# Nanobody substitutions against a MerR family transcriptional regulator

The nanobody (VHH) covered a largely helical surface of a MerR family transcriptional regulator from Pseudomonadota, where acidic side chains bordered exposed hydrophobic ones. All structures and outcomes here were computational predictions, judged at the interface, and none was measured.

Target sequence, possibly a single domain: MNTTNRTVTPCVVVEEEVQFTLVELSRVCRTDVDQLVTLVMEGVLTPSGEAPERWRFGGATLRRARVALRLSRDLELNAASTALVLDLLDEIDALRSRLRCLGSD

Starting nanobody, numbered sequentially along the chain: EVQLQESGGGLVQAGGSLRLSCAASGSIFGSNNMGWYRQAPGKQREVVAVISSDGKTLYVDSVKGRFTISRDNAKNTVYLQMNSLKPEDTAVYYCNVLGSGADVEAEWGKGTLVTVSS

Folding the sequences together gives this model.
Amino acid sequence: MNTTNRTVTPCVVVEEEVQFTLVELSRVCRTDVDQLVTLVMEGVLTPSGEAPERWRFGGATLRRARVALRLSRDLELNAASTALVLDLLDEIDALRSRLRCLGSD
Amino acid sequence: EVQLQESGGGLVQAGGSLRLSCAASGSIFGSNNMGWYRQAPGKQREVVAVISSDGKTLYVDSVKGRFTISRDNAKNTVYLQMNSLKPEDTAVYYCNVLGSGADVEAEWGKGTLVTVSS
């Protein structure tokens, strides 16, 4: 029985062990804290914590933040359009992951 | 011309209240998120409270439960009701738009000084 194809290599890997504060995320993304607060207020990002000082952003949120900032800056999209594009990109990634899992059998 | 004008500051004793107002031009106010910021002597200007165009609010821990941000879209005005004031709330308070795209920029106003004595 070949178990390595089903158990050893997960199709989706999330960096759940790394978390960023708001300030750390702003530094890594090279943007103002205000830009990140806006993304949270518009529902584009959903950190844990009830106040900005206690927000924690996971590794998957880092990638989402970077794409959102590029969309807002480079395409000058408003927050609602940015959220829609991100949701579509997430769906594409999910579909691609399903295809890789199916095709790797 | 004048894009943002803060008012309502003053000297108040600890435990007292003040209500700040910020009149904004329609092009600045629009459908944007608006925020109150403060700058204590020798510190960076920091956000205190934010209100979205549809009325969602966000507060930093140091003011949560004591301050209330609100907006009147018809008057292009944002307010900060400050209750249970403490000496550490002493600062110049500013309003501005928050984290918008390239089509929304505003110069900082002069701010309004809030002094809380013990």

Initially, the binder's CDR2 lay against target M41, P52 and W55, its CDR3 reached D34, V37 and E76, and its CDR1 met E42. Its framework contacted target D34, E50, E53 and R54. Each variant was built on the running best and discarded unless it improved on it.

## Y59M, L98R and A102N

Together, Y59M, L98R and A102N seemed to diminish predicted affinity sharply. CDR2's Y59 had grazed target A51 and P52, while in CDR3, L98 had rested against D34 and V37, and A102 against E76. The variant could not be placed reliably, so any pairing of arginine with D34 remained unknown.

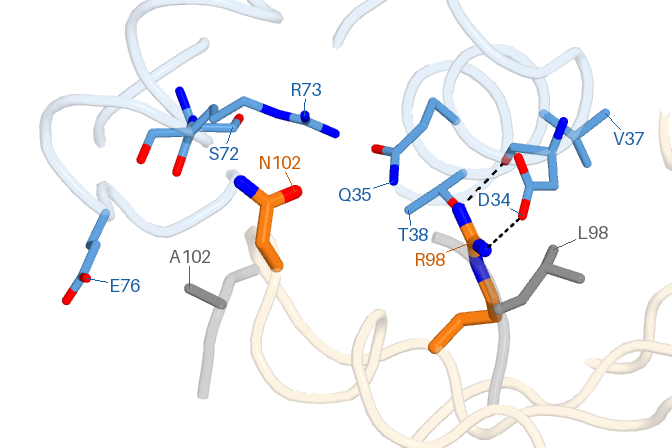
L98R and A102N near target D34, V37 and E76, with old side chains gray, new ones orange and target residues blue. In every panel, a dashed line is a polar contact in that particular model; the text goes by what most predictions agree on, which may be fewer bonds.

## L58Y, L98I and G99A

For this variant, binding was expected to fall far below the running best. CDR2's L58 had nestled against target M41, P52 and W55, and CDR3's G99 had skimmed D34, Q35 and T38. No dependable pose emerged; added bulk or altered branching may have spoiled the fit.

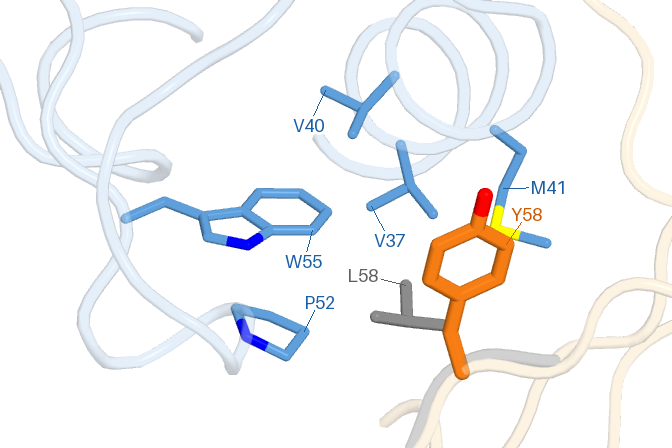
L58Y, overlaid on the earlier pose, near target M41, P52 and W55.

## N33I, G99S and E105T

With N33I, G99S and E105T in place, the binder underperformed the running best in prediction. Isoleucine could not reproduce the hydrogen bond from CDR1's N33 to target E42, and CDR3's E105 had lacked a steady partner. The pose was uncertain, leaving the cause open.

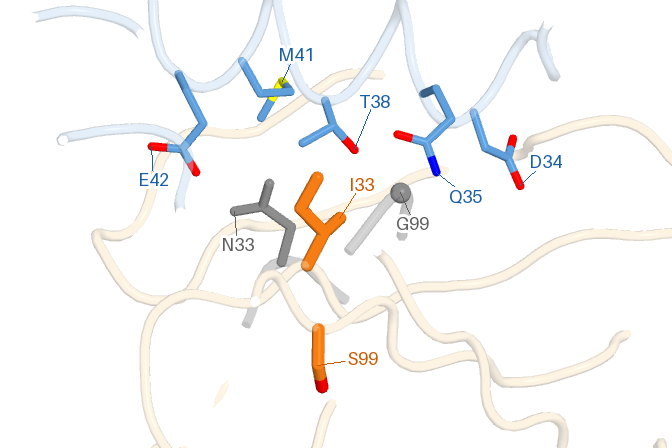
N33I and G99S, overlaid on the earlier pose, near target T38 and E42.

## S52V, L58F and L98K

This combination seemed to weaken modelled affinity greatly. CDR2's S52 had only brushed target M41. Both contacting leucines were replaced, one by a rigid ring and one by a charged chain, and no convincing binding mode remained.

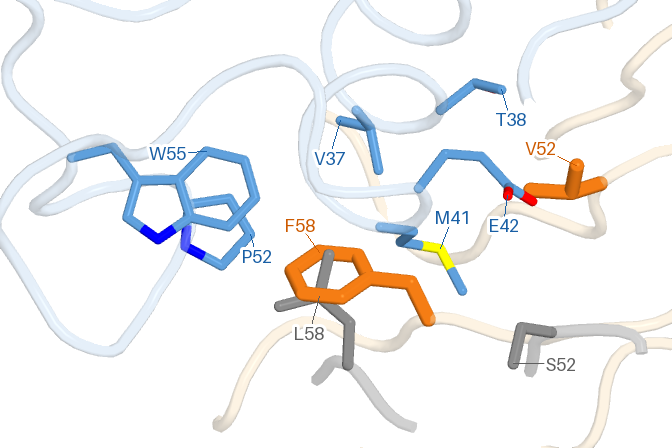
L58F and S52V near target M41, P52 and W55.

## V50P, K56H and L98D

Binding was expected to drop steeply with these substitutions. In CDR2, V50 had leaned on target M41 and K56 had grazed it. No pose was trustworthy, but proline could have distorted the strand, and aspartate could have repelled target D34.

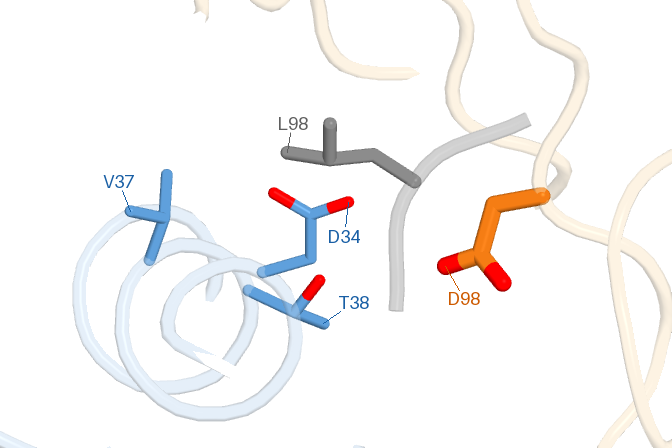
L98D, overlaid on the earlier pose, near target D34, V37 and T38.

## S52P, K56L and L58K

Carrying S52P, K56L and L58K, the binder was predicted to trail the running best badly. All three CDR2 positions had faced target M41. The complex was too uncertain to interpret, although a charge at 58 would plausibly suit that nonpolar patch poorly.

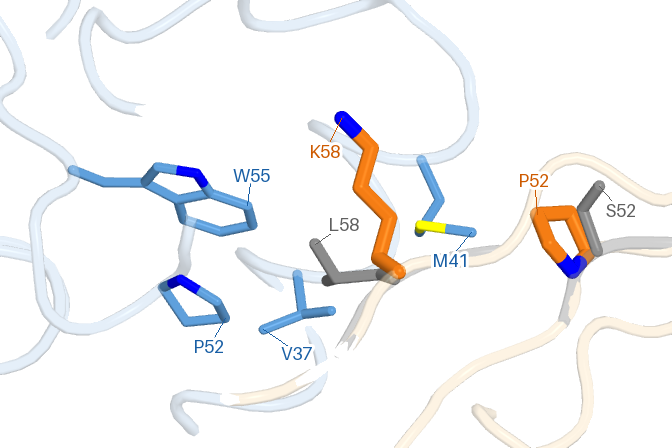
L58K and S52P, overlaid on the earlier pose, near target M41 and W55.

## N33G, L58Y and L98F

These substitutions seemed to reduce computed affinity severely. Glycine removed the side chain bonded to target E42, while aromatic rings replaced the leucines beside M41 and V37. Without a reliable pose, these effects could not be separated.

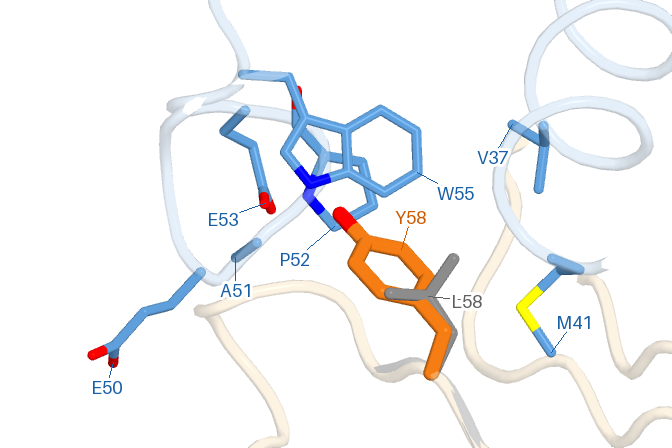
L58Y, overlaid on the earlier pose, near target V37, M41, P52 and W55.

## K56F, L58F and L98R

Here binding was expected to decrease relative to the running best. Two phenylalanines entered CDR2 near target M41, and arginine replaced the leucine beside D34. Despite this seemingly complementary chemistry, the binder found no well-defined position.

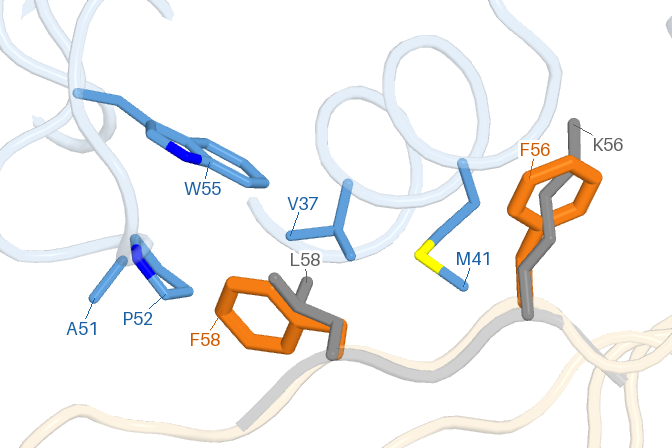
L58F and K56F, overlaid on the earlier pose, near target M41, P52 and W55.

## Y59W, L98I and A102I

With these three in place, the binder was predicted to lag far behind the running best. Larger side chains replaced those near target P52 and E76, and the branch point at 98 moved. The pose was again doubtful, suggesting that hydrophobicity alone was insufficient.

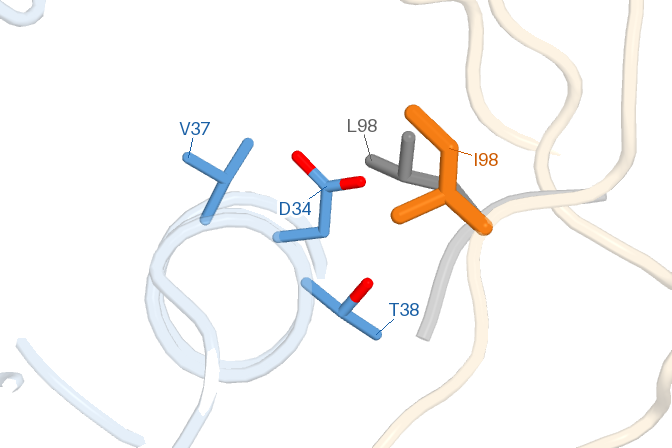
L98I near target D34, V37 and T38.

## V50K, Y59D and G99L

This set seemed to cut predicted affinity heavily. It put charges near target M41 and P52, and a bulky side chain where glycine had approached T38. Buried charge or crowding might have been responsible, but no credible complex was available to tell.

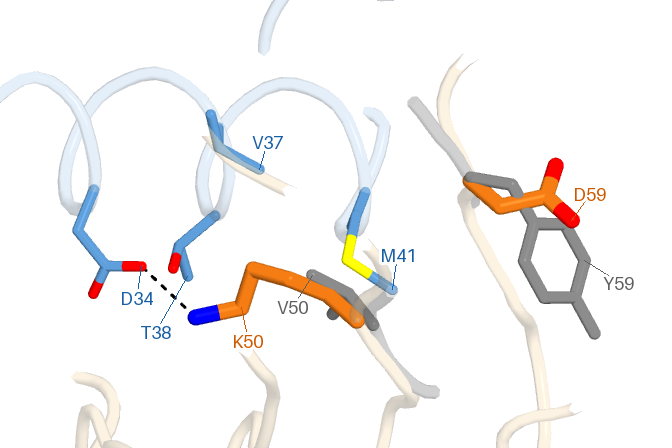
V50K and Y59D, with target D34, V37, T38 and M41.

## S53H, G99S and S100V

Binding of this variant was expected to increase relative to the running best. In CDR3, S100 had merely brushed target Q35, whereas V100 settled against Q35, T38, L39 and A79. S99 gained a backbone hydrogen bond to T38, and CDR2's position 53, previously without a steady partner, now grazed E42.

Valine plausibly helped by covering nonpolar surface that serine could not. G99S had also appeared in a weaker variant, so it was no guarantee of improvement. All three substitutions were carried forward.

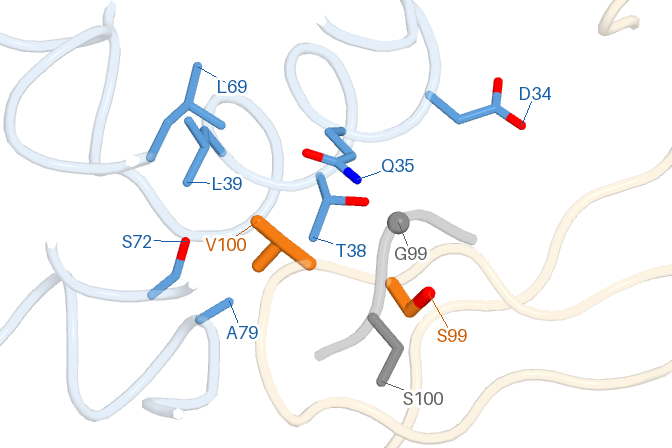
S100V and G99S near target Q35, T38, L39 and A79.

## N33Y, S52N and S99H

With these substitutions, the binder fell well short of the new running best in prediction. Rings replaced N33 and S99, the hydrogen-bond partners of target E42 and T38, and position 52 grew beside M41. Crowding was possible, though the pose was unresolved.

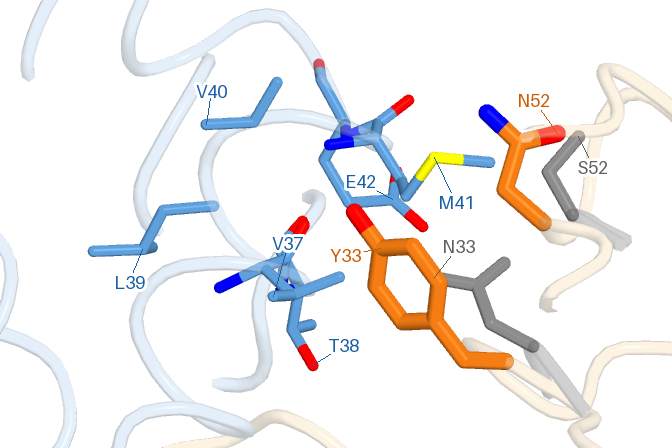
N33Y and S52N, overlaid on the earlier pose, near target T38, M41 and E42.

## N33F, G101Q and A102F

This trio seemed to lower modelled affinity substantially. F33 traded the hydrogen bond to target E42 for packing against T38, M41 and E42. In CDR3, G101 had skimmed target S72, R73 and L77, and Q101 bonded to the L77 backbone. However, F102 lost alanine's backbone bond to L77 and had no steady contact, while V100 left A79. A displaced CDR3 may have outweighed the gains.

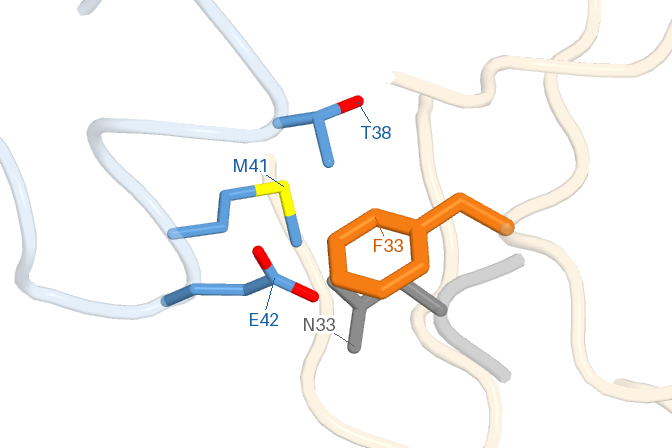
N33F near target T38, M41 and E42.

## L58M, Y59L and S99I

Binding was expected to decline markedly here. Methionine kept position 58 nonpolar beside target M41, leucine removed the ring near P52, and isoleucine enlarged the residue bonded to T38. The binder's placement was unreliable, and no single substitution could be blamed.

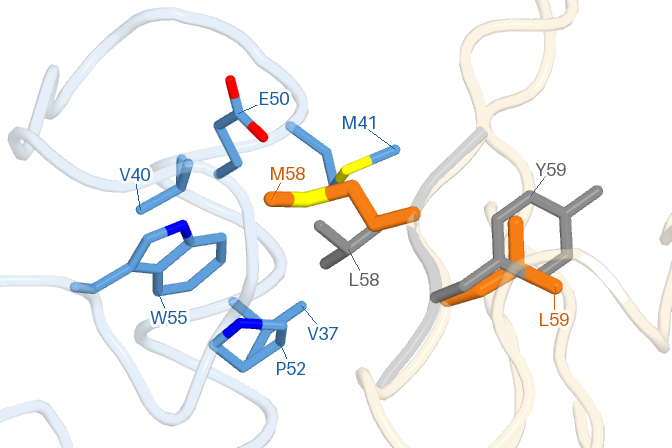
L58M and Y59L, overlaid on the earlier pose, near target M41, P52 and W55.

## N33P, L58M and G101R

With N33P, L58M and G101R in place, the binder was predicted to outperform the running best. P33 gave up the hydrogen bond to target E42 but rested against T38 and E42, and M58 kept leucine's partners. R101 reached farther than glycine, lying along target S72 and E76 and bonding to the E76 backbone.

Elsewhere, S52 closed onto target M41, while H53 and V100 gained backbone hydrogen bonds to E42 and Q35, respectively, although V100 left T38. Proline may have preorganized CDR1, and arginine may have suited the acidic surroundings, but neither was tested alone. All three were kept.

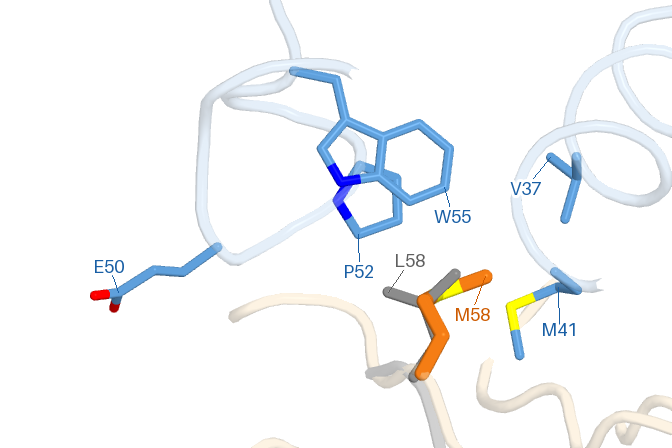
L58M near target M41, P52 and W55.

## I51Y, H53Y and L98H

These substitutions seemed to erode predicted affinity considerably. CDR2's I51 had only skimmed target M41, but H53 had packed and hydrogen-bonded against E42, and L98 still met D34 and V37. Disturbing both sites may explain why no firm pose was found.

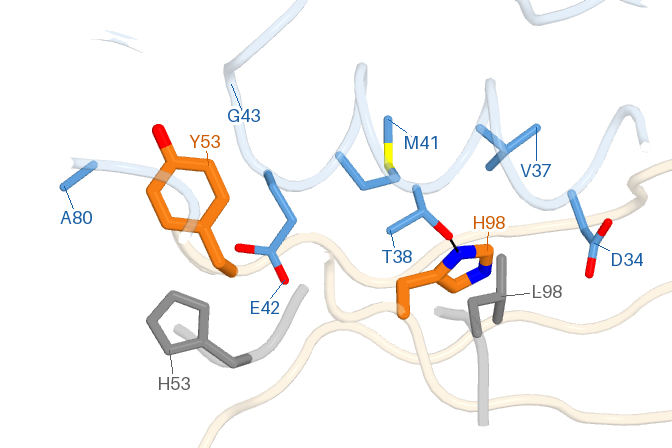
L98H and H53Y near target D34, V37 and E42.

## M58L, V100S and R101G

With these reversions, binding was expected to sink far below the running best. L58 kept methionine's partners. S100, however, only brushed target Q35, losing valine's backbone bond there and its packing with L39, S72, N78 and A79. G101 had no steady contact.

L98 gained a backbone bond to target T38, but S99 lost its own, H53 lost its backbone bond to E42, and S52 left M41. The pattern suggested that positions 100 and 101 mattered more than the choice at 58.

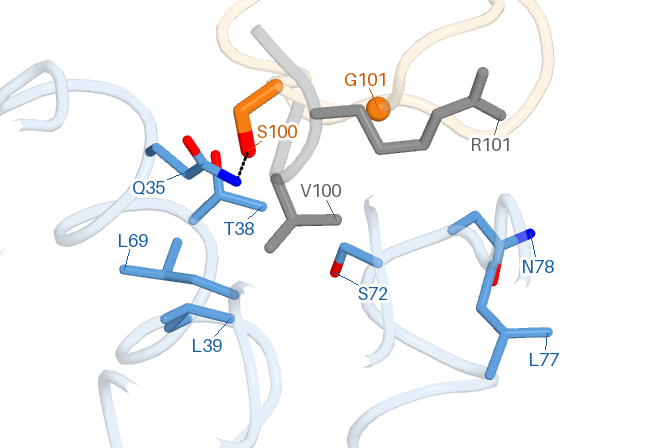
V100S and R101G near target Q35, L39, S72 and N78.

## S52R, Y59M and R101E

Bearing these three, the binder was computed to underperform the running best by a wide margin. Arginine replaced the small serine against target M41, and Y59 lost its ring. No pose was secure, though reversing the charge at 101 could have repelled target E76.

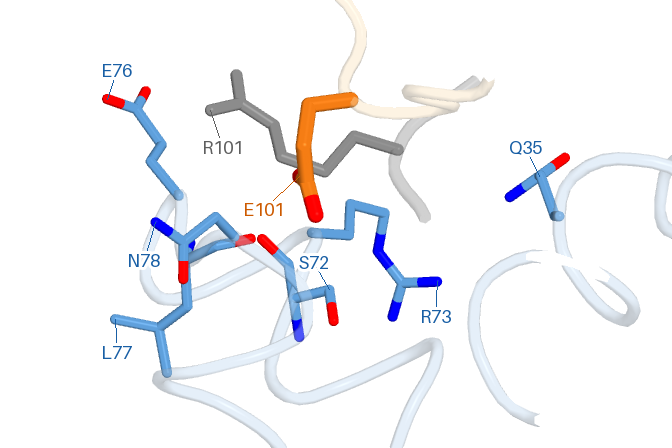
R101E, overlaid on the earlier pose, near target S72, R73 and E76.

## V50L, V100D and R101H

This combination seemed to diminish predicted affinity strongly. L50 reached target V37 as well as M41. D100 made backbone hydrogen bonds to Q35 and S72 but lacked valine's packing, and H101 only grazed those residues, losing E76. Binder Y37 and K64 lost their bonds to target D34 and E50, and L98 left D34. The new contacts apparently could not offset these losses.

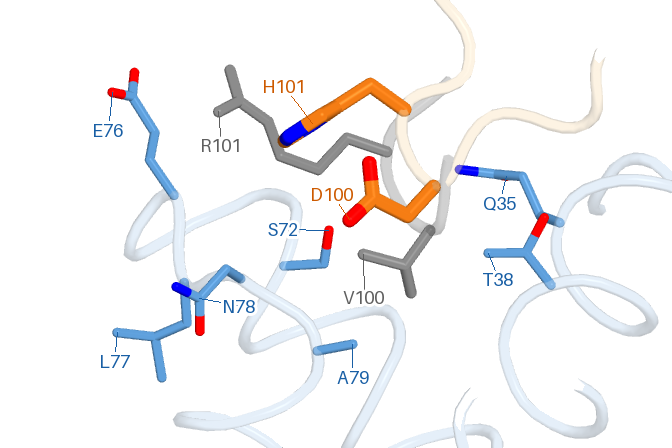
V100D and R101H near target Q35, S72, E76 and A79.

## The overall best design

The best design combined N33P, S53H, L58M, G99S, S100V and G101R. It was predicted to bind far better than the start, with moderate confidence in its interface.

Final sequence: EVQLQESGGGLVQAGGSLRLSCAASGSIFGSNPMGWYRQAPGKQREVVAVISHDGKTMYVDSVKGRFTISRDNAKNTVYLQMNSLKPEDTAVYYCNVLSVRADVEAEWGKGTLVTVSS

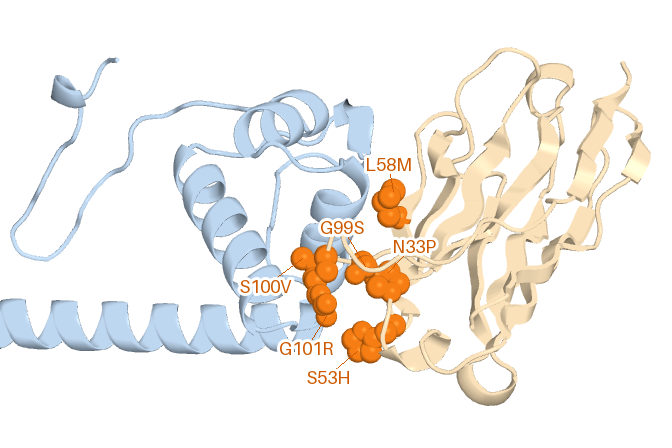
The final complex, with the target pale blue, the binder pale orange and the side chains that differ from the start as orange spheres.

## What the target wants from a binder

The predictions favored nonpolar side chains on two patches: binder V50 and methionine or leucine at 58 around target M41, P52 and W55, and V100 against L39 and A79. They also favored a long, basic residue at 101 beside target E76, with P33 and H53 at E42, and small residues at 52 and 99.

The retained framework supplied polar contacts: binder Y37 bonded to target D34, K64 to the E50 backbone, and D61 formed a salt bridge with R54. L98 appeared worth preserving against target D34 and V37, since every variant replacing it fared worse.

The predictions disfavored variants with aromatic or charged residues at 58, bulk at 99, polar residues at 100, or glutamate at 101. Because substitutions always came in groups, these preferences remained inferences.